The target is a DUF1893 domain-containing protein from Proteinivoraceae, possibly a single domain of it.

Target sequence: MEDLQLAKDELKKGEYSLILVKDGEIVGTSREKGVKGILEFYLNKRELLEGAAVADKLMGRAVAMICREGKVKGVYTPLLSEGGETILKGRNIPYQADRIVKWIKNRDNTDLCPIEKLTLGVDEPHEGIKKILEFFQKLQ

Starting minibinder: SEELLRAWQAMSPAGREIVMAIIAEESSSLEEALRKMRALERVFLEALREIGGSEQQEQAIRQEFAGFMRQTARDYNQ

Folding the sequences together gives this model.
């Protein structure tokens, strides 16, 4: 779990909200809040998730599902929801959490990363995920 | 719209779960999450009717969304 320890240590430095580590090297970072950072990797750079140790500041169901689908090798988060834990256990993904709570309350009502902020990567993907999220952002 | 329905139909079940979990967790309340999910469901059902979709297709959409809403209610209440 040396990669996971490196990811955890880098996350705790406070500069990033997401750290990806492979083979002793940081291969990805993000300062985005919530699910936005890991979702961008999933949509545009999925190969960086596979086999990576992931440290993310907040892990609910959505982040845990992305970790599952990205085939990460282990995760650390200071704050894990019971829903997220269920997802990780269902695939036997090793995890460390400082706190486990029933539900991660998003009191700031942080909007999803605006679609224009999502990096499209080398190929211009037209993933259904982006289209559905765009629909939700337009709702009044 | 028909474009949105096609995007949904092309998504894997895992992708559908991810977007719905995002909406549930981004919402400020259960009521808001359910309102958004029902709005999307309505768009899909309307689009399906416009292209002549079957009652079986309508029922599949309704059951799928009922599942998302039940899971969301469970998460918010427990």
């Amino acid at each position: 779990m040396e990669d996971l320890q490196l990811a955890k240590d880098e996350l705790k430095k406070g500069e990033y909200s997401l750290i990806l580590v492979k083979d002793g090297e940081i291969v990805g970072t993000s300062r985005e809040k919530g699910v936005k950072g890991i979702l961008e990797f999933y949509l545009n750079k999925r190969e960086l998730l596979e086999g990576a140790a992931v440290a993310d500041k907040l892990m609910g169901r959505a982040v845990a599902m992305i970790c599952r689908e990205g085939k990460v090798k282990g995760v650390y988060t200071p704050l894990l929801s019971e829903g997220g834990e269920t997802i990780l256990k269902g695939r036997n993904i090793p995890y460390q959490a400082d706190r486990i709570v029933k539900w991660i309350k998003n009191r700031d009502n942080t909007d999803l990363c605006p679609i224009e902020k999502l990096t499209l990567g080398v190929d211009e993907p037209h993933e259904g995920i982006k289209k559905i999220l765009e629909f939700f952002q337009k709702l009044q | 719209s028909e474009e949105l329905l096609r995007a949904w139909q092309a998504m894997s079940p895992a992708g559908r779960e991810i977007v719905m979990a995002i909406i549930a967790e981004e919402s400020s309340s259960l009521e808001e999450a359910l309102r958004k999910m029902r709005a999307l469901e309505r768009v899909f059902l309307e689009a399906l009717r416009e292209i002549g979709g079957s009652e079986q297709q309508e029922q599949a959409i309704r059951q799928e969304f009922a599942g998302f809403m039940r899971q969301t209610a469970r998460d918010y209440n427990q």

All structures and effects here are computed, not measured, and each outcome comes from comparing predicted interfaces.

## Design 1

What does Glu25Leu do to the starting binder, our first template?

It is strongly disfavored by the calculation, which finds no reliable binding mode. In the template, Glu25 on helix 2 rests against the target's Gly60, Arg61 and Trp103 and hydrogen-bonds to the backbone of Arg61 and Ala62. A leucine side chain cannot make those bonds, a likely reason for the loss.

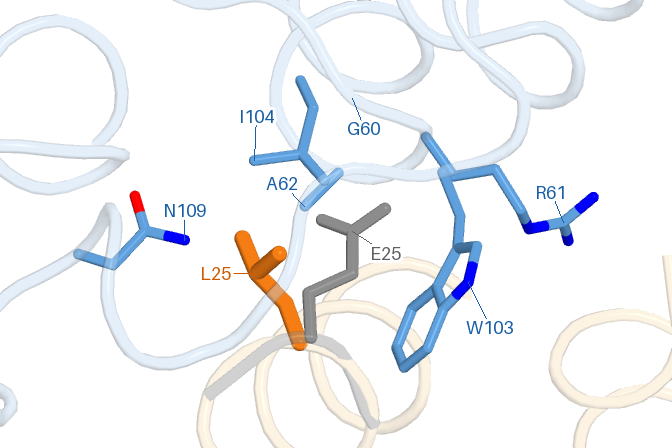
Glu25Leu near target Gly60, Arg61, Ala62 and Trp103, with the old side chain gray, the new one orange and target residues blue. Dashes in these pictures mark polar contacts in a single prediction; some don't hold up in repeat predictions, and the text doesn't count them.

## Design 2

How does Glu17Ala+Ile18Phe fare on helix 2?

Predicted binding is weaker. Alanine gives up Glu17's salt bridge to target Arg68. Ile18 sits among the target's Tyr42, Met65 and Ile66, whereas phenylalanine meets Met65, Leu118 and Leu120 as the binder shifts position. The ring may fit poorly, though neither mutation is tested alone.

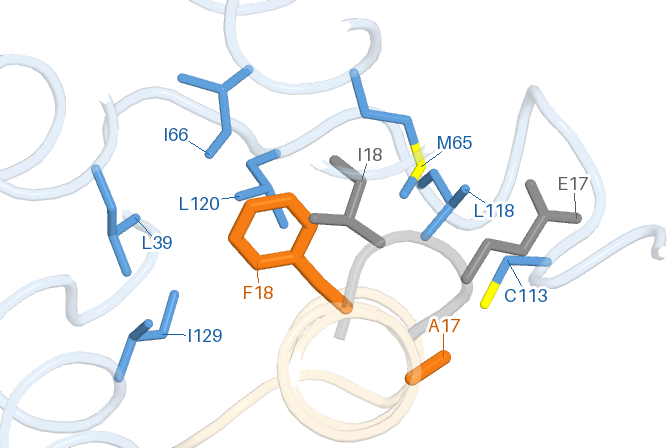
Ile18Phe and Glu17Ala with target Met65, Ile66, Leu118 and Leu120.

## Design 3

What happens with Met11Thr+Glu25Tyr?

The pair is predicted to weaken binding greatly, and the binder cannot be placed with confidence. Met11, in the loop after helix 1, normally lies against target Gly128 and Ile129. Threonine is shorter, while tyrosine replaces the backbone-binding carboxylate at 25 with a bulky ring. Either could contribute.

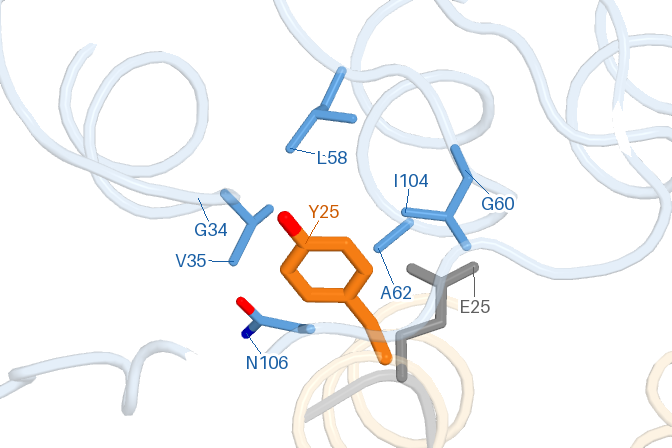
Glu25Tyr near target Val35, Gly60 and Ala62.

## Design 4

What is the effect of Ala7Glu+Gly15Asp?

The calculation favors it, and it becomes the template. On helix 1, Glu7 lies against target Lys131 as alanine did, now with a complementary charge. On helix 2, Gly15 only grazed target Ile129, but Asp15 packs against it and hydrogen-bonds to target Tyr42. Both changes plausibly help, and their shares cannot be separated.

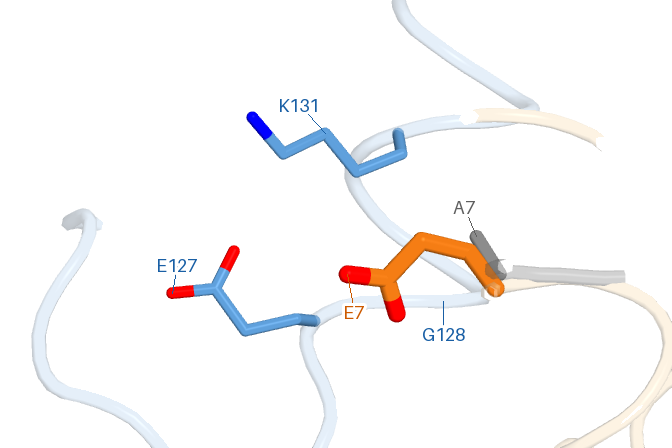
Ala7Glu beside target Glu127, Gly128 and Lys131.

## Design 5

How does the template respond to Ala24Met+Phe44Tyr?

Predicted binding weakens. Met24 on helix 2 reaches target Trp103, which alanine only brushed, but binder Asp75 loses its own contact with that ring. On helix 3, Tyr44 lacks even Phe44's faint touch on target Ile132. The new contact may merely displace an old one.

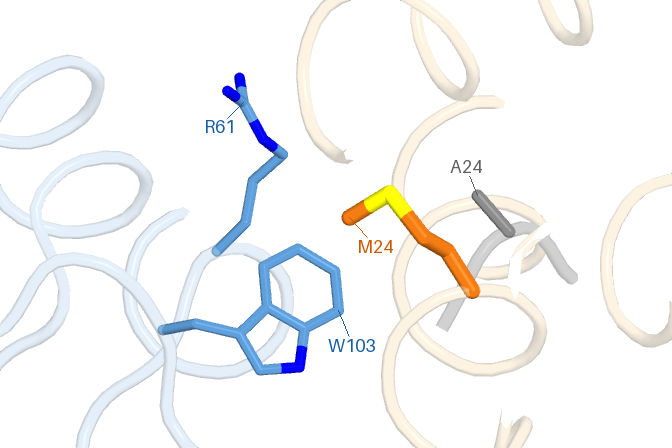
Ala24Met with target Arg61 and Trp103.

## Design 6

What about Phe44Leu?

This mutation is predicted to strengthen binding and joins the template. The contacts do not explain why: phenylalanine hardly reaches target Ile132, and leucine has no lasting contact with the target. An effect on how the binder's own helices pack is possible.

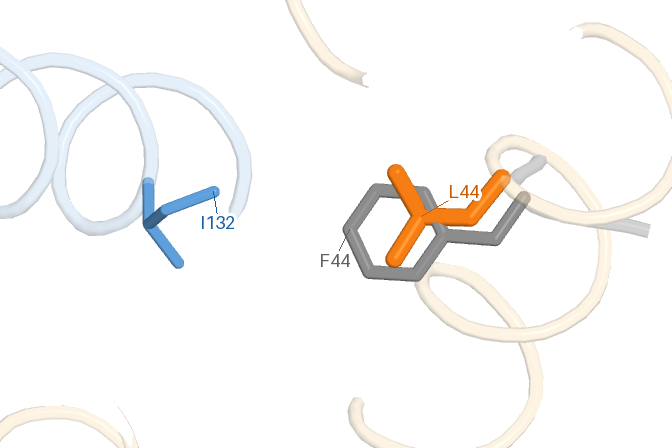
Phe44Leu near target Ile132.

## Design 7

What comes of Met11Leu+Glu25Leu?

It is disfavored by the calculation. Leu11 keeps target Gly128 and Ile129 but loses Met11's contact with Ile132. Leu25 has a modelled position this time, against target Lys105 and Asn106, away from the backbone that glutamate bonds to. Binder Glu17's salt bridge also disappears. The result again suggests that position 25 needs its carboxylate.

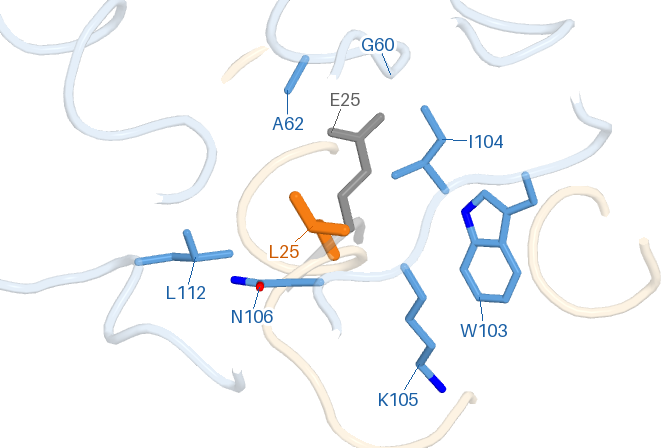
Glu25Leu among target Gly60, Ala62, Lys105 and Asn106.

## Design 8

Where does Glu7His+Glu17Ile lead?

Predicted binding is about the same, and the template stays. His7 keeps target Lys131 and also lies against Gly128 and Glu127, without glutamate's like charge beside the latter. Ile17 keeps target Met65 but cannot pair with Arg68. Either that salt bridge matters little or the two mutations offset each other.

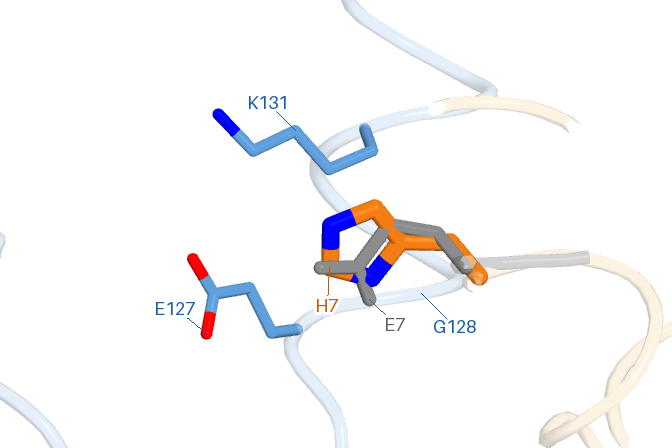
Glu7His beside target Glu127, Gly128 and Lys131.

## Design 9

What does Ile22Asp do?

Predicted binding is far weaker, with no trustworthy placement of the binder. Ile22 on helix 2 packs against target Val35 in hydrophobic surroundings. Aspartate would probably have to shed its water there with no charged partner to compensate.

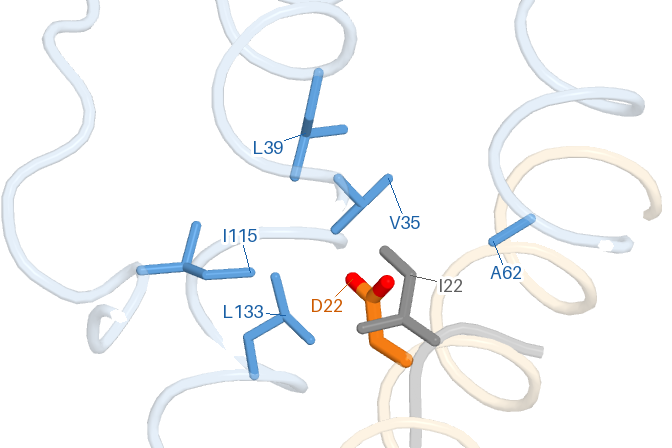
Ile22Asp laid onto the template's pose, near target Val35, Ile115 and Leu133.

## Design 10

How does Glu26Asp+Ala39Leu compare?

It is favored by the calculation and becomes the new template. At the end of helix 2, Glu26 rested on target Leu112. The shorter Asp26 instead packs against Ile115 and hydrogen-bonds to its backbone, despite the like charge of nearby Glu116. On helix 3, binder Leu39 keeps alanine's contact with target Leu139 and adds Phe135. Binder Glu7 also gains a hydrogen bond to target His126. Any of these gains could contribute.

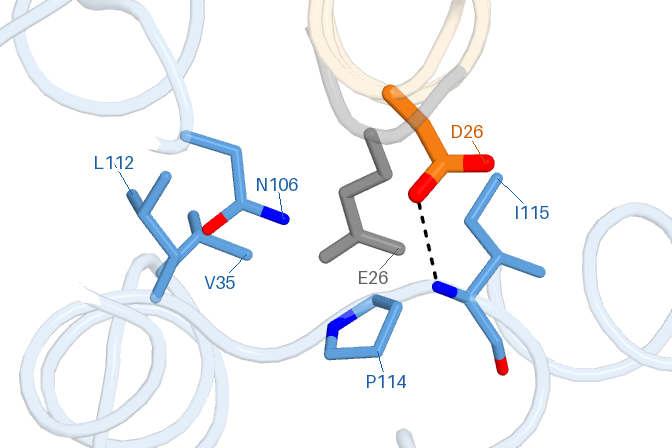
Glu26Asp with target Leu112, Pro114 and Ile115.

## Design 11

What changes with Gln71Asp on helix 4?

Predicted binding hardly moves, so the mutation is not kept. Gln71 lies against target Arg61, which the shorter aspartate scarcely reaches, while binder Asp75 now packs against that arginine. A negative charge nearby seems to add little without close contact.

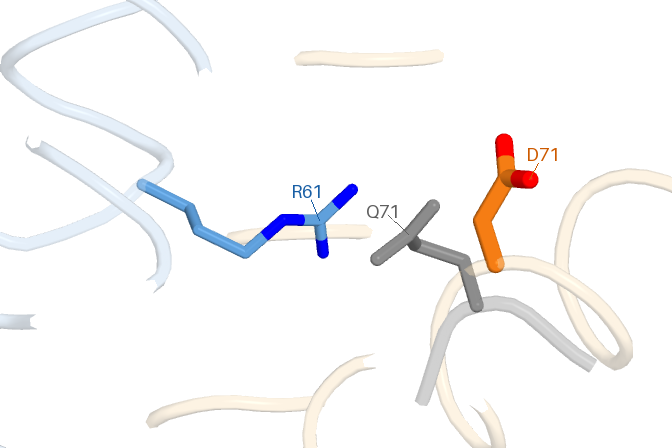
Gln71Asp near target Arg61.

## Design 12

What follows from Leu40Val on helix 3?

The calculation strongly disfavors it. Leu40 fits against the target's Ile132, Phe135 and Phe136. Valine loses these and meets Ile129 instead, and binder Glu7 parts from target His126. Valine is also hydrophobic, so this patch appears to need leucine's reach and shape.

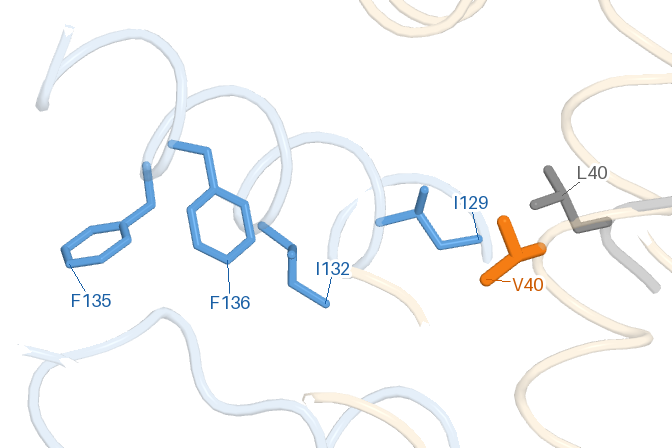
Leu40Val with target Ile129, Ile132, Phe135 and Phe136.

## Design 13

How does Asp75Ala on helix 4 turn out?

It leaves predicted binding essentially unchanged and is not adopted. The salt bridge to target Arg61 goes, but alanine still touches that residue, and binder Gln78 gains a hydrogen bond to target Thr86. The bridge appears dispensable, or at least easily compensated.

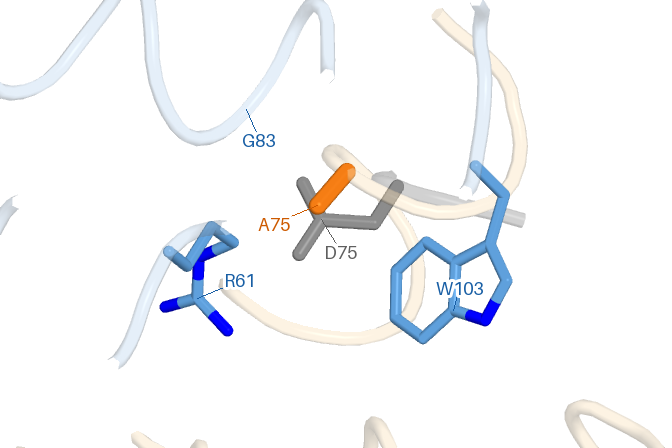
Asp75Ala near target Arg61, Gly83 and Trp103.

## Design 14

What is the result of Asp26Asn+Leu39Phe?

The pair is predicted to weaken binding sharply. Asn26 loses the backbone bond to target Ile115 and only skims Asp108, Asn109 and Leu112. Phe39 keeps leucine's target partners, Phe135 and Leu139, while binder Glu7 loses target His126. The contacts point toward position 26, though the larger ring may also interfere.

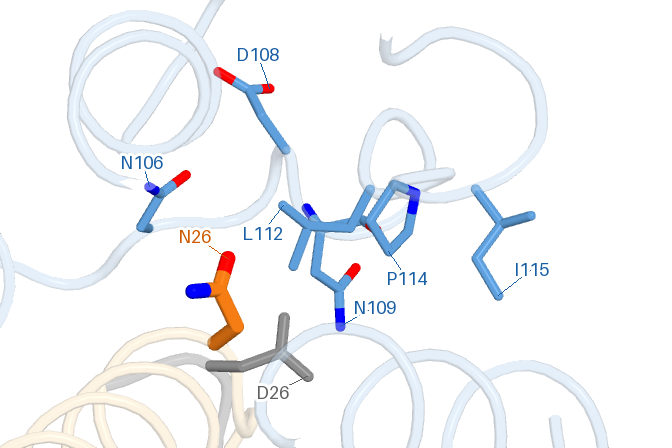
Asp26Asn among target Asp108, Asn109, Leu112 and Ile115.

## Design 15

And Met11Ser+Asp26Gln?

Predicted binding is much weaker. Ser11 loses target Ile132 and is left just grazing Gly128 and Ile129. Gln26 leaves target Ile115 for loose contact with Arg107, Asn109 and Asp111. Both losses may count. Among the glutamate, aspartate, asparagine and glutamine tried at 26, only aspartate makes the backbone bond, suggesting that length and charge both matter.

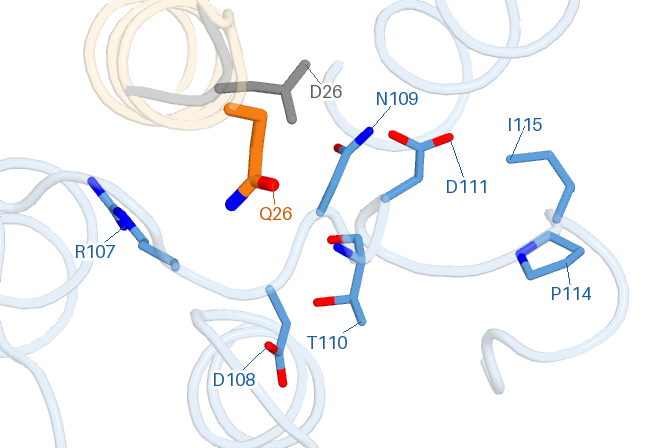
Asp26Gln with target Arg107, Asn109, Asp111 and Ile115.

## Design 16

What does the calculation make of Glu17Arg+Gln71Asn?

It shows no clear preference, and the template stands. Arg17 trades the salt bridge for a like charge beside target Arg68, and Asn71 lets go of target Arg61. Such tolerance suggests that both positions are peripheral, and that the phenylalanine at 18 was the likelier problem in design 2.

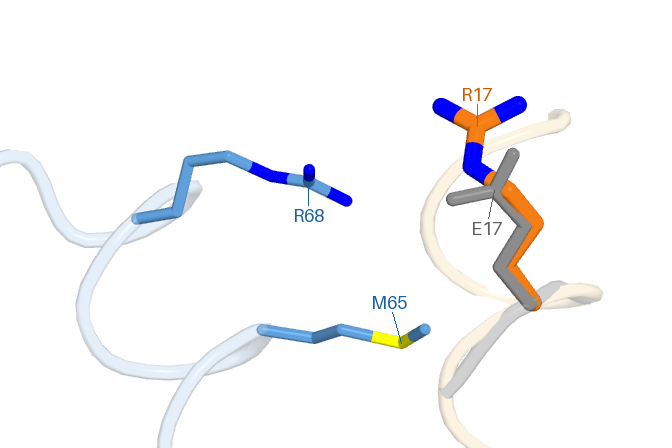
Glu17Arg near target Met65 and Arg68.

## Design 17

What effect does Ile22Thr have?

It is heavily disfavored by the calculation. Ile22 now packs against target Val35 and Ile115, whereas threonine makes only glancing contact with Val35, Ala62 and Leu133. Binder Glu7 and Met11 also lose contacts. Together with the aspartate result, this implies that the site needs a sizeable nonpolar side chain.

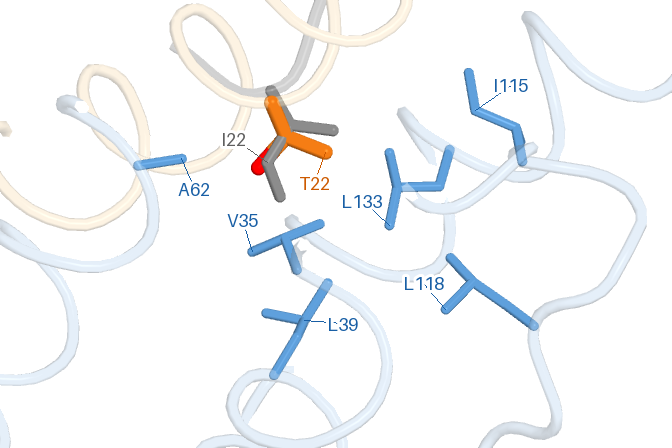
Ile22Thr among target Val35, Ala62, Ile115 and Leu133.

## Design 18

What happens with Leu4Phe+Gln78Tyr, at opposite ends of the binder?

Predicted binding falls steeply. Yet Phe4 meets target Ile132 and Phe135 just as leucine does, and Tyr78 keeps its backbone hydrogen bond to target Lys102. Binder Ile18 loses target Ile129, but the contacts do not account for so large an effect.

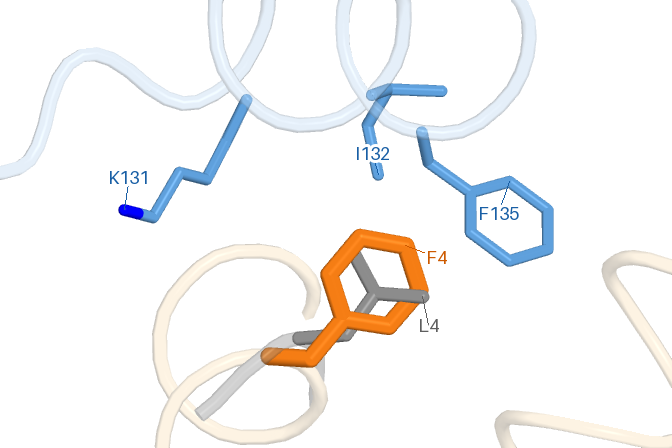
Leu4Phe beside target Lys131, Ile132 and Phe135.

## Design 19

How does Lys36Phe+Leu39Met fare on helix 3?

It is predicted to weaken binding greatly. Lys36 touches target Phe136, and phenylalanine extends this to Ile132, Phe135 and Leu139. However, Met39 loses target Phe135, and binder Glu7 and Met11 lose His126 and Ile132, respectively. Added bulk here may unsettle the fit elsewhere.

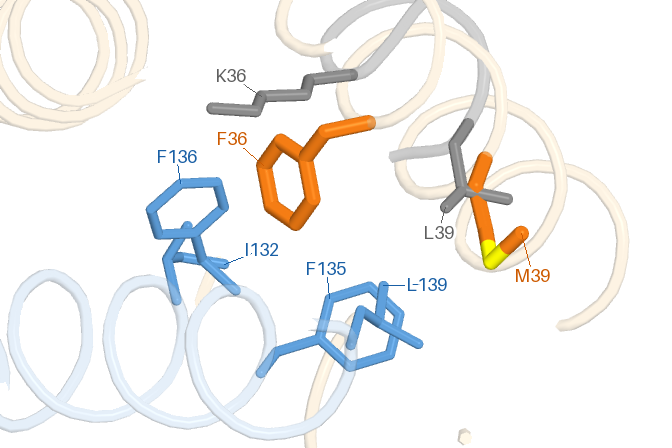
Lys36Phe and Leu39Met with target Ile132, Phe135, Phe136 and Leu139.

## What the target wants

The best design overall is design 10, which carries Ala7Glu+Gly15Asp+Glu26Asp+Ala39Leu+Phe44Leu. Its modelled interface is confident, and its predicted binding is far stronger than that of the starting binder.

Final sequence: SEELLREWQAMSPADREIVMAIIAEDSSSLEEALRKMRLLERVLLEALREIGGSEQQEQAIRQEFAGFMRQTARDYNQ

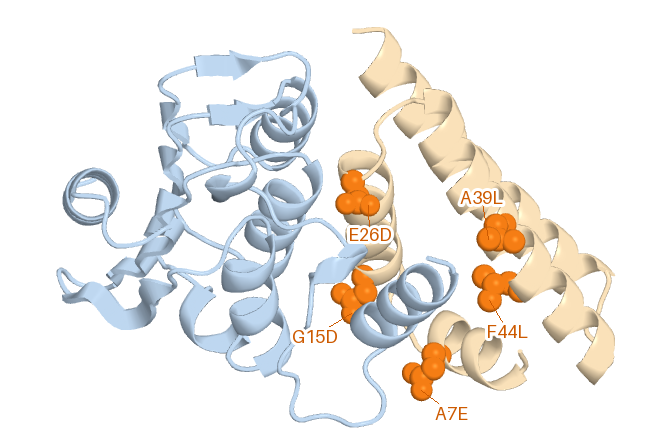
The final complex, with the target pale blue, the binder pale orange and the side chains that differ from the start as orange spheres.

The predictions favor a closely fitted hydrophobic core. The clearest cases are binder Ile22 against target Val35 and Ile115, and binder Leu40 against target Ile132, Phe135 and Phe136. Binder Leu4, Met11, Ile18 and Leu39 extend this surface, though the evidence for them comes from paired mutations. Leucine is preferred to phenylalanine at binder position 44, without a direct contact to explain it.

Around that core, the predictions favor acidic side chains placed to accept hydrogen bonds. Binder Glu25 meets the target backbone at Arg61 and Ala62, and Asp26 meets it at Ile115. Binder Asp15 and Glu7, introduced together, bond to target Tyr42 and His126. Binder positions 17, 71 and 75 appear more forgiving, even when a salt bridge is lost.

The calculations argue against polar residues at binder position 22, valine at 40 and loss of the carboxylate at 25. Designs with an amide at 26, or a new aromatic ring at 4, 18, 36 or 39, are also disfavored, although each includes a second mutation. On this target, a well-matched shape seems to count for more than added hydrophobic bulk.